Scientist: How does an antibody grip a site that mixes hydrophobic side chains, acidic groups and exposed backbone? The target is an ArsR family transcriptional regulator, and the binder is an Fv.

Target: MSIQAILDSQQRLVILRSLLDIGGAANESILNDCLDQLGTGRVTRDRVKTLLAWLEEQGLVRIERLAQVQVAHLTGRGQDVAEGRATVPGIKKPRAED

Starting Fv: VH: QVQLVESGGGVVQPGRSLRLSCAASGFTVSDYHMHWVRQAPGKGLEWVALILGRLDLEYYADSVKGRFTISRDNSKNTVYLQVNTLRAEDTALYYCARTMASDKPNVGRGFDYWGQGTLVTVSS VL: QSVLTQPPSVSAAPGQMVTISCSGSSSITGDTRISWYQHLPGTAPKLLIYDNTKRPSGIPDRFSGSKSGTSVTLGITGLQTGDEADYYCGTYDLITFQRVFGGGTKLTVL

Structure prediction before any mutation:
Amino acid sequence: MSIQAILDSQQRLVILRSLLDIGGAANESILNDCLDQLGTGRVTRDRVKTLLAWLEEQGLVRIERLAQVQVAHLTGRGQDVAEGRATVPGIKKPRAED
Amino acid sequence: QVQLVESGGGVVQPGRSLRLSCAASGFTVSDYHMHWVRQAPGKGLEWVALILGRLDLEYYADSVKGRFTISRDNSKNTVYLQVNTLRAEDTALYYCARTMASDKPNVGRGFDYWGQGTLVTVSS
Amino acid sequence: QSVLTQPPSVSAAPGQMVTISCSGSSSITGDTRISWYQHLPGTAPKLLIYDNTKRPSGIPDRFSGSKSGTSVTLGITGLQTGDEADYYCGTYDLITFQRVFGGGTKLTVL
Repeated sequence: MSIQAILDSQQRLVILRSLLDIGGAANESILNDCLDQLGTGRVTRDRVKTLLAWLEEQGLVRIERLAQVQVAHLTGRGQDVAEGRATVPGIKKPRAED
Repeated sequence: QVQLVESGGGVVQPGRSLRLSCAASGFTVSDYHMHWVRQAPGKGLEWVALILGRLDLEYYADSVKGRFTISRDNSKNTVYLQVNTLRAEDTALYYCARTMASDKPNVGRGFDYWGQGTLVTVSS
Repeated sequence: QSVLTQPPSVSAAPGQMVTISCSGSSSITGDTRISWYQHLPGTAPKLLIYDNTKRPSGIPDRFSGSKSGTSVTLGITGLQTGDEADYYCGTYDLITFQRVFGGGTKLTVL
């Protein structure tokens, strides 16, 4: 597994966990704040959009486009993955008590 | 039961500072999104600031950004609002409020518990 | 900051019904959920409706909420004199992540 694949899997989980903790939806700027706080580092806006596109393709988020901003909405399956009730290849498993 | 008690309001001159406190009981503040909401005399409710539960991220209304700071002390189960560079338009009753608990992803949750408010009067 | 629009006042007789509207831009009322608050003079605001239509425990079913597109409505049936209050809708702006309230509606029971 490449270093990039490890980082992808971690950042995908951070996004799902952050959406869950926030209350189900957030835009890419808010999610970048979460990535930065949770130790994966601040990334470009394009990187966040790439992570969201992948999560949308898996059915784990739904993207609402408002003006020039993407808003990610956590799906029920996305919540299950974030809480460890389901697994998806390419997403790091959450620890117990997350 | 759940209770929120605000304190720290008073009469101050423009340009001065206050620290408002919101002491919580009956729940753990770090598990909930906590807010400050104010109401100026004769006006409606105005959201002021938010600190996210479980995350130390803070968000502010444009009218207070750069002047107010929300914070939380988990050991005292207390939320604060540091109100700096006060202006006449900051005169208001300041409420502390909690976002209701969610067992589903849902961004539109209301504020289920409020305190009775602490009054800030900015007067020369 | 974006504004939710409410009528400034509504009135009806005891026993009647009234509706209070709340509208805003799609960035505010899109896929977000609306809450409603009753604010009686001298008290803290009280949550009446959350998630557009749901009532917290203790709120009678004569209070109801609905949402159609970007327009949201609070309905109050069987009006009582104790229902005289200010009523606020609230939500958050999905673009700014800020919380917003409507300007408030004063209900008078005549």

Colleague: The structures are modeled, so every effect on binding is a prediction rather than a measurement. HC and LC mark the antibody's heavy and light chains, unprefixed residues are the target's, and numbering is sequential along each chain. Each mutant is built on, and compared with, the best design so far, the incumbent.

Scientist: What does LC Thr29 to Ser do?

Colleague: It is predicted to bind more tightly and becomes the incumbent. Threonine has no stable contact with the target, while serine, a methyl group smaller, just grazes Glu64. So faint a contact hardly explains the gain.

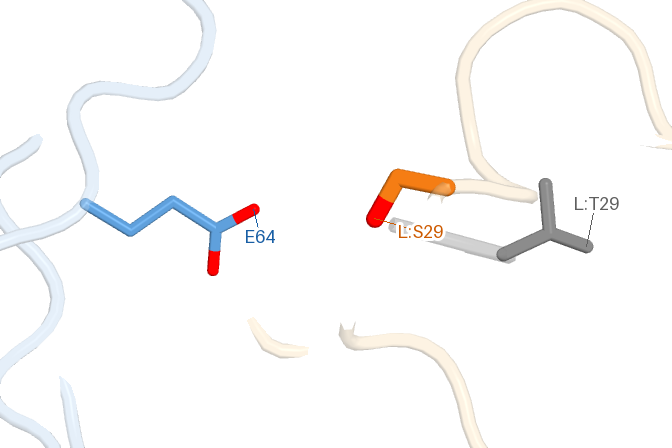
LC Thr29 to Ser near Glu64, with the old side chain gray, the new one orange and the target blue. Here and below, any dashes link polar atoms that lie close in one sampled model; only those that persist from model to model count as bonds in the text.

Scientist: And LC Asp31 to Ser with LC Ile95 to Val?

Colleague: The pair is expected to enhance affinity, so both swaps stay. LC Asp31 forms a salt bridge with Arg62 but sits near the negative Glu64. Serine gives up the bridge and hydrogen-bonds to Glu64, as LC Ser29 now does too. LC Val95 keeps the backbone hydrogen bond to Asn27 and the Leu66 contact, and adds Val69. Relieved repulsion and better packing could each contribute.

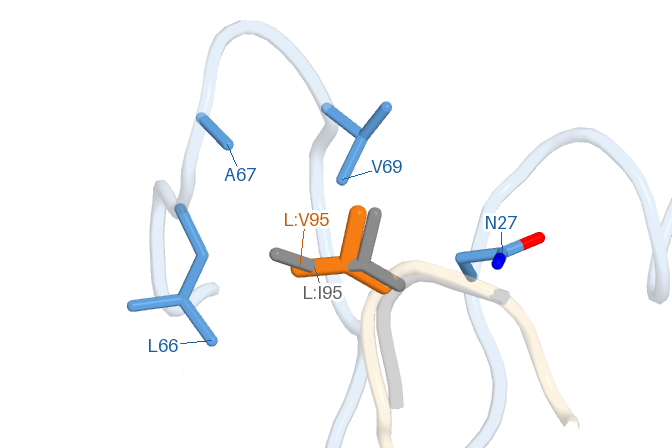
LC Ile95 to Val beside Asn27, Leu66 and Val69.

Scientist: How about HC Tyr59 to Arg with LC Leu94 to Phe?

Colleague: This mutant is expected to be a much weaker binder. Locally it looks attractive: arginine turns a hydrogen bond with Asp33 into a salt bridge, and phenylalanine adds Ala25 and His73 contacts. However, HC Leu55 loses Leu38, and HC Asn106 loses its hydrogen bond to the Leu74 backbone. The new side chains may shift how the antibody sits.

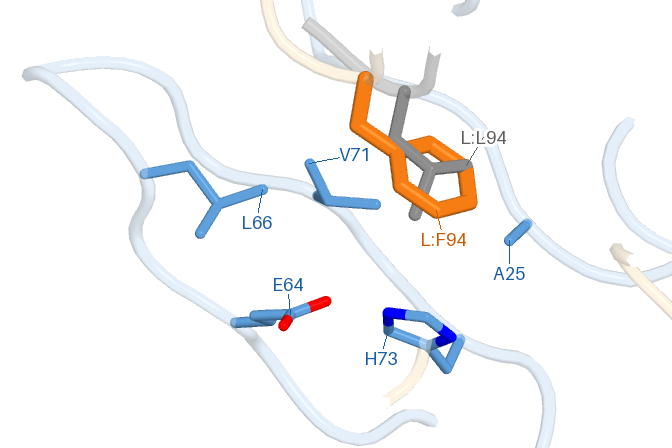
LC Leu94 to Phe among Ala25, Leu66, Val71 and His73.

Scientist: What about HC Glu58 to Pro and HC Lys104 to Pro?

Colleague: Tighter binding is predicted, and both join the incumbent. HC position 58 makes no lasting target contact either way, and HC position 104 still only brushes Gln79. Elsewhere, HC Leu55 gains packing against Ser18, Asp21 and Ile22, although the Leu74 bond goes. Proline restricts the backbone, so one or both swaps may hold a loop in a favorable shape.

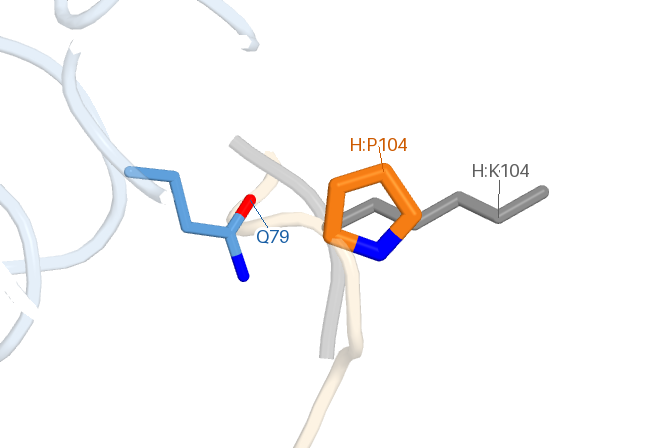
HC Lys104 to Pro near Gln79.

Scientist: Suppose we change HC Leu52 to Tyr and HC Leu55 to Asn.

Colleague: That is expected to reduce affinity sharply. Tyrosine lies against Ile22 more fully than leucine does. Asparagine keeps the backbone bond to Gln37 but loses the packing of HC Leu55 against Ser18, Asp21, Ile22, Cys34 and Leu38. A polar amide probably suits that largely hydrophobic patch poorly, though the tyrosine may share the blame.

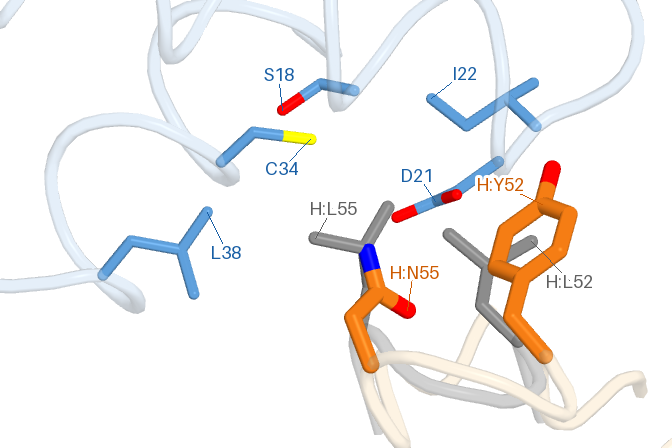
HC Leu55 to Asn and HC Leu52 to Tyr, with Ser18, Asp21, Ile22, Cys34 and Leu38.

Scientist: And HC Leu52 to Phe with LC Leu94 to Arg?

Colleague: It is predicted to bind far more weakly. Phenylalanine rests on Ile22, while arginine trades the Val71 contact and the backbone bond to Asn27 for a salt bridge with Glu64. HC Leu55 also loses Ser18, Cys34 and Leu38. The added charge pair apparently cannot repay those losses.

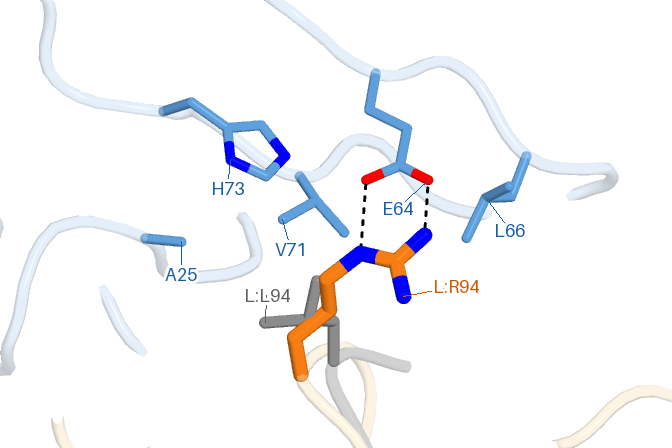
LC Leu94 to Arg near Glu64, Leu66 and Val71.

Scientist: What happens with HC Tyr59 to Trp and LC Val95 to Phe?

Colleague: A much weaker binder is expected. The incumbent's tyrosine meets Ile30 and Asp33, and its valine fits against Leu66 and Val69. Larger rings might crowd these spots, but the mutant cannot be placed reliably on the target, so its contacts are unknown.

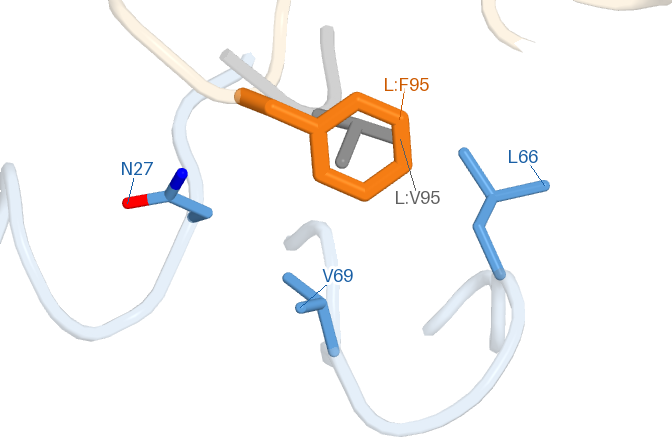
LC Val95 to Phe, with Asn27, Leu66 and Val69.

Scientist: How does HC Leu57 to Ile fare?

Colleague: Predicted affinity is essentially unchanged, so leucine stays. Both isomers lie against Asp33, Cys34 and Gln37, suggesting that this helix surface tolerates either branching pattern.

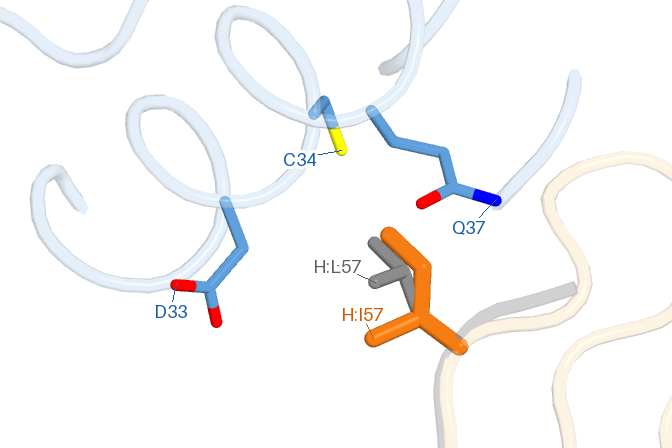
HC Leu57 to Ile beside Asp33, Cys34 and Gln37.

Scientist: And HC Leu57 to Gly?

Colleague: That swap is expected to reduce affinity greatly. Glycine loses Asp33 and Cys34 and scarcely reaches Gln37, while nearby HC Leu55 also leaves Cys34. The position seems to need hydrophobic bulk, and glycine may loosen the loop as well.

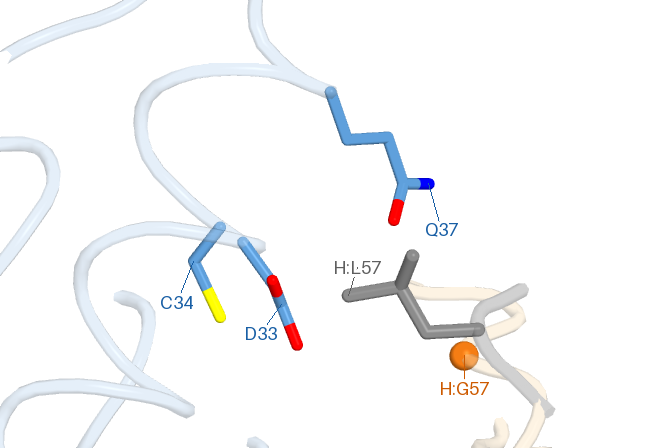
HC Leu57 to Gly beside Asp33, Cys34 and Gln37.

Scientist: What about HC Asn106 to Arg with LC Ser29 to Trp?

Colleague: This mutant is predicted to bind more weakly. HC Asn106 makes a backbone-to-backbone hydrogen bond with Gly23, which arginine only skims. The bonds from HC Asp103 to Gln79 and from LC Tyr92 to the Ala25 backbone also disappear. Neither residue at LC position 29 holds a contact here, so a disturbed heavy-chain loop is plausible, though the swaps are not separated.

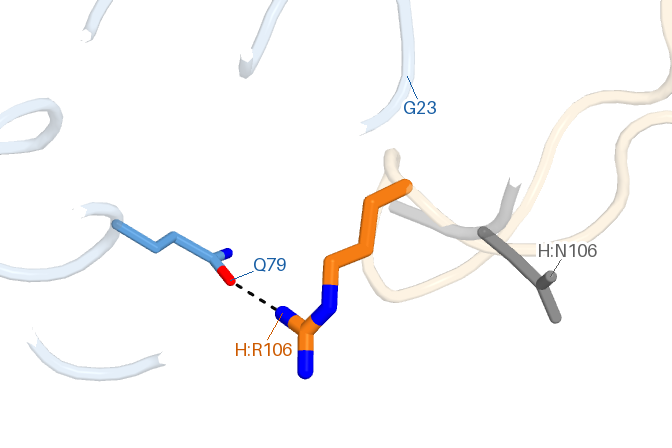
HC Asn106 to Arg near Gly23 and Gln79, with the old binder overlaid on the new pose.

Scientist: What does HC His33 to Tyr do?

Colleague: It is expected to make a far weaker binder. Histidine rests against Ile22 and hydrogen-bonds to the backbone of Asp21 and Ile22. The longer tyrosine may not fit that arrangement, but there is no trustworthy bound structure to show it.

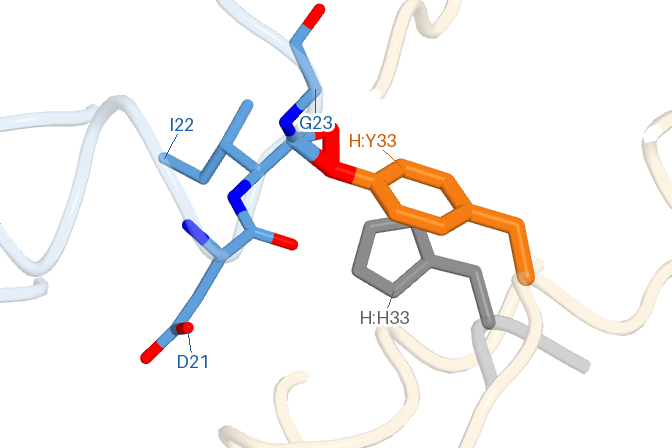
HC His33 to Tyr, with Asp21, Ile22 and Gly23.

Scientist: And HC Tyr59 to Trp with LC Phe97 to Tyr?

Colleague: Much weaker binding is predicted. Tryptophan keeps Ile30 but loses the hydrogen bond to Asp33. LC Tyr97 still contacts Ile22 and Ile30, yet brings a hydroxyl to a hydrophobic surface. Either change could be costly.

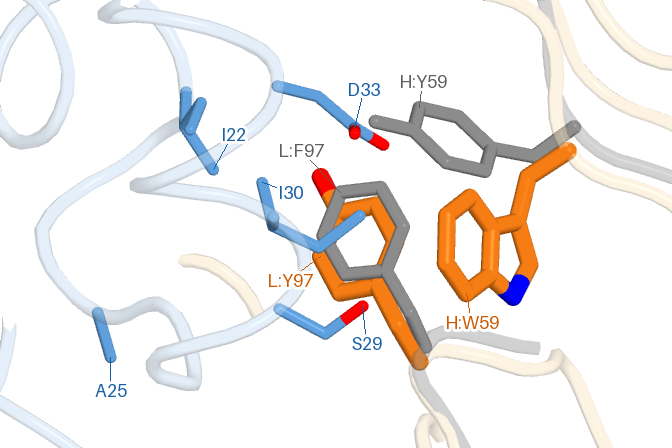
LC Phe97 to Tyr and HC Tyr59 to Trp around Ile22, Ile30 and Asp33.

Scientist: How about HC Asp103 to Glu with LC Ser29 to Gly?

Colleague: It is expected to bind about as well as the incumbent, which stays. Glutamate preserves the hydrogen bond to Gln79, although its longer reach brings negative charge near Glu83. Like serine, glycine makes no persistent contact.

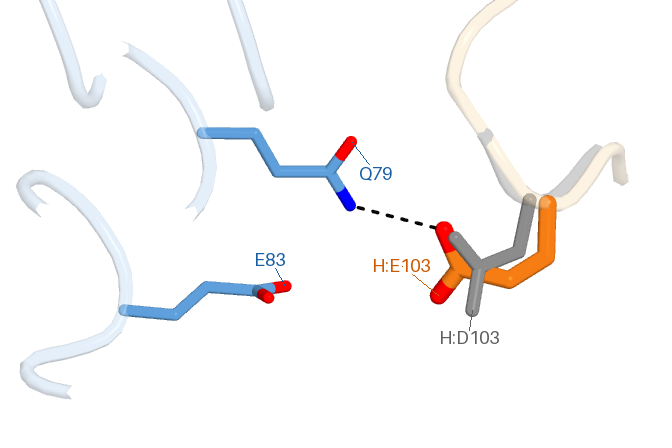
HC Asp103 to Glu near Gln79 and Glu83.

Scientist: What comes of HC His33 to Tyr with LC Phe97 to Arg?

Colleague: Together they are expected to reduce affinity severely. No dependable placement emerges, so any explanation is tentative. The mutant removes the backbone-binding histidine and puts a charge where phenylalanine covers Ile22 and Ile30. The tyrosine swap is already very damaging alone, leaving arginine's share unclear.

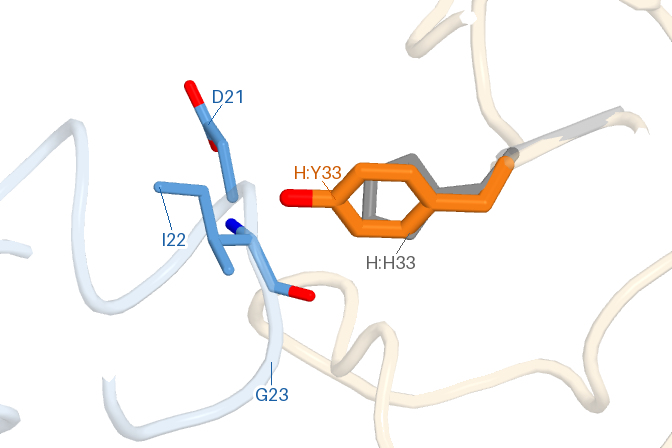
HC His33 to Tyr near Asp21, Ile22 and Gly23, with the mutant overlaid on the earlier design's pose.

Scientist: And HC His33 to Phe?

Colleague: It is predicted to bind much more weakly. Phenylalanine packs against Asp21 and Ile22, but its ring has no nitrogen to hydrogen-bond with their backbone. Together with the tyrosine result, this suggests that histidine's compact, polar ring matters more than aromatic character alone.

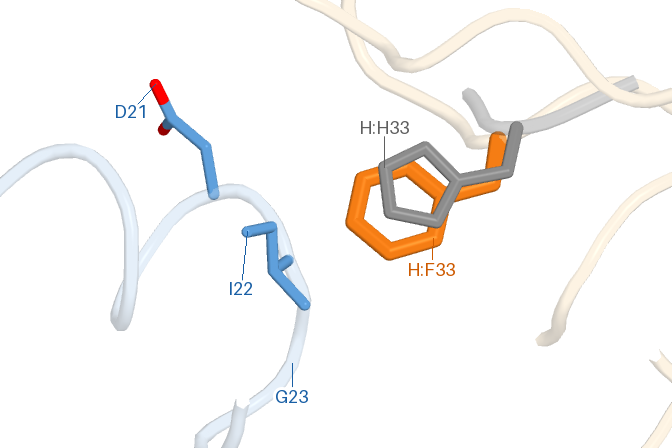
HC His33 to Phe beside Asp21, Ile22 and Gly23.

Scientist: What about LC Ser29 to Gly by itself?

Colleague: Little change in affinity is expected, and serine stays. It has no firm contact in the incumbent, and glycine merely brushes Leu66, consistent with a position at the rim.

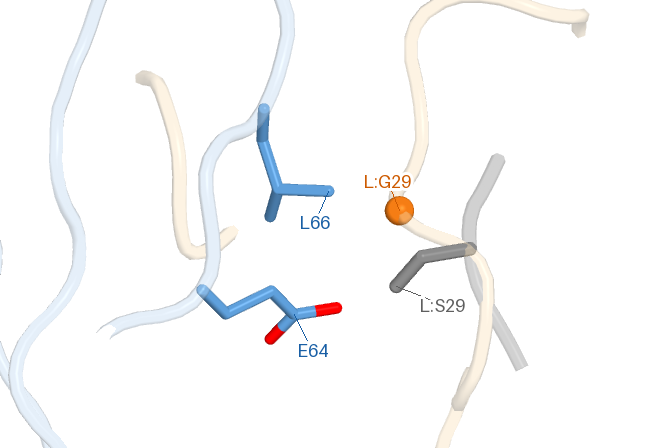
LC Ser29 to Gly near Glu64 and Leu66.

Scientist: And HC Tyr59 to His?

Colleague: This is expected to be a weaker binder. Histidine retains Ile30 but loses the Asp33 hydrogen bond, perhaps because it is shorter. Other contacts slip too, including the bond from HC Asp103 to Gln79.

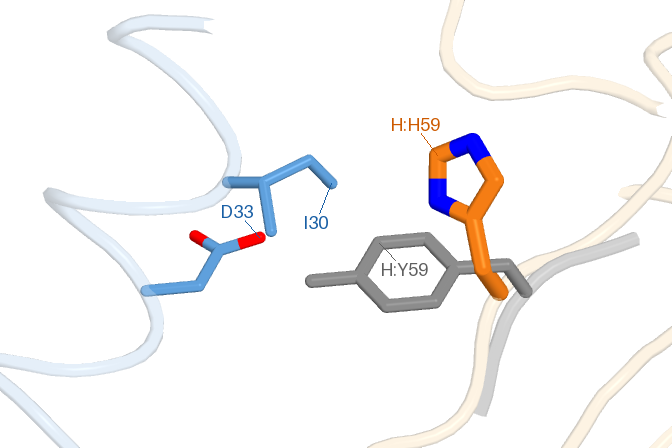
HC Tyr59 to His beside Ile30 and Asp33.

Scientist: Which design is best overall?

Colleague: The incumbent, carrying LC Thr29 to Ser, LC Asp31 to Ser, LC Ile95 to Val, HC Glu58 to Pro and HC Lys104 to Pro. It is predicted to bind far more tightly than the starting Fv, with a confidently modeled interface.

Its sequence: VH: QVQLVESGGGVVQPGRSLRLSCAASGFTVSDYHMHWVRQAPGKGLEWVALILGRLDLPYYADSVKGRFTISRDNSKNTVYLQVNTLRAEDTALYYCARTMASDPPNVGRGFDYWGQGTLVTVSS VL: QSVLTQPPSVSAAPGQMVTISCSGSSSISGSTRISWYQHLPGTAPKLLIYDNTKRPSGIPDRFSGSKSGTSVTLGITGLQTGDEADYYCGTYDLVTFQRVFGGGTKLTVL

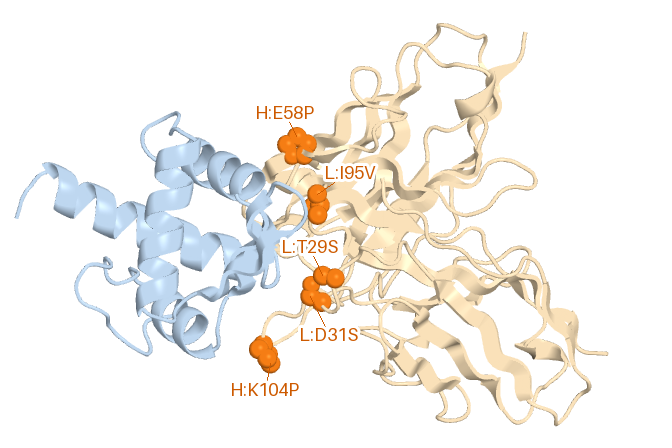
The final complex, with the target pale blue, the binder pale orange and side chains that differ from the start as orange spheres.

Scientist: So what does this target want from a binder?

Colleague: The predictions favor aliphatic side chains at HC positions 55 and 57 against the helices, with LC Phe97 over Ile22 and Ile30. They favor modest hydrophobic residues, LC Leu94 and LC Val95, against the strands. The preferred polar partners are HC His33 for the Asp21 and Ile22 backbone, HC Tyr59 for Asp33, either acidic residue at HC position 103 for Gln79, and probably neutral LC Ser31 for Glu64. They also favor keeping the backbone of HC Asn106 and HC Val107 paired with Gly23, with prolines possibly steadying the loops. They argue against stripping hydrophobic contacts, fitting larger rings into occupied spots, and gaining a salt bridge at the expense of packing.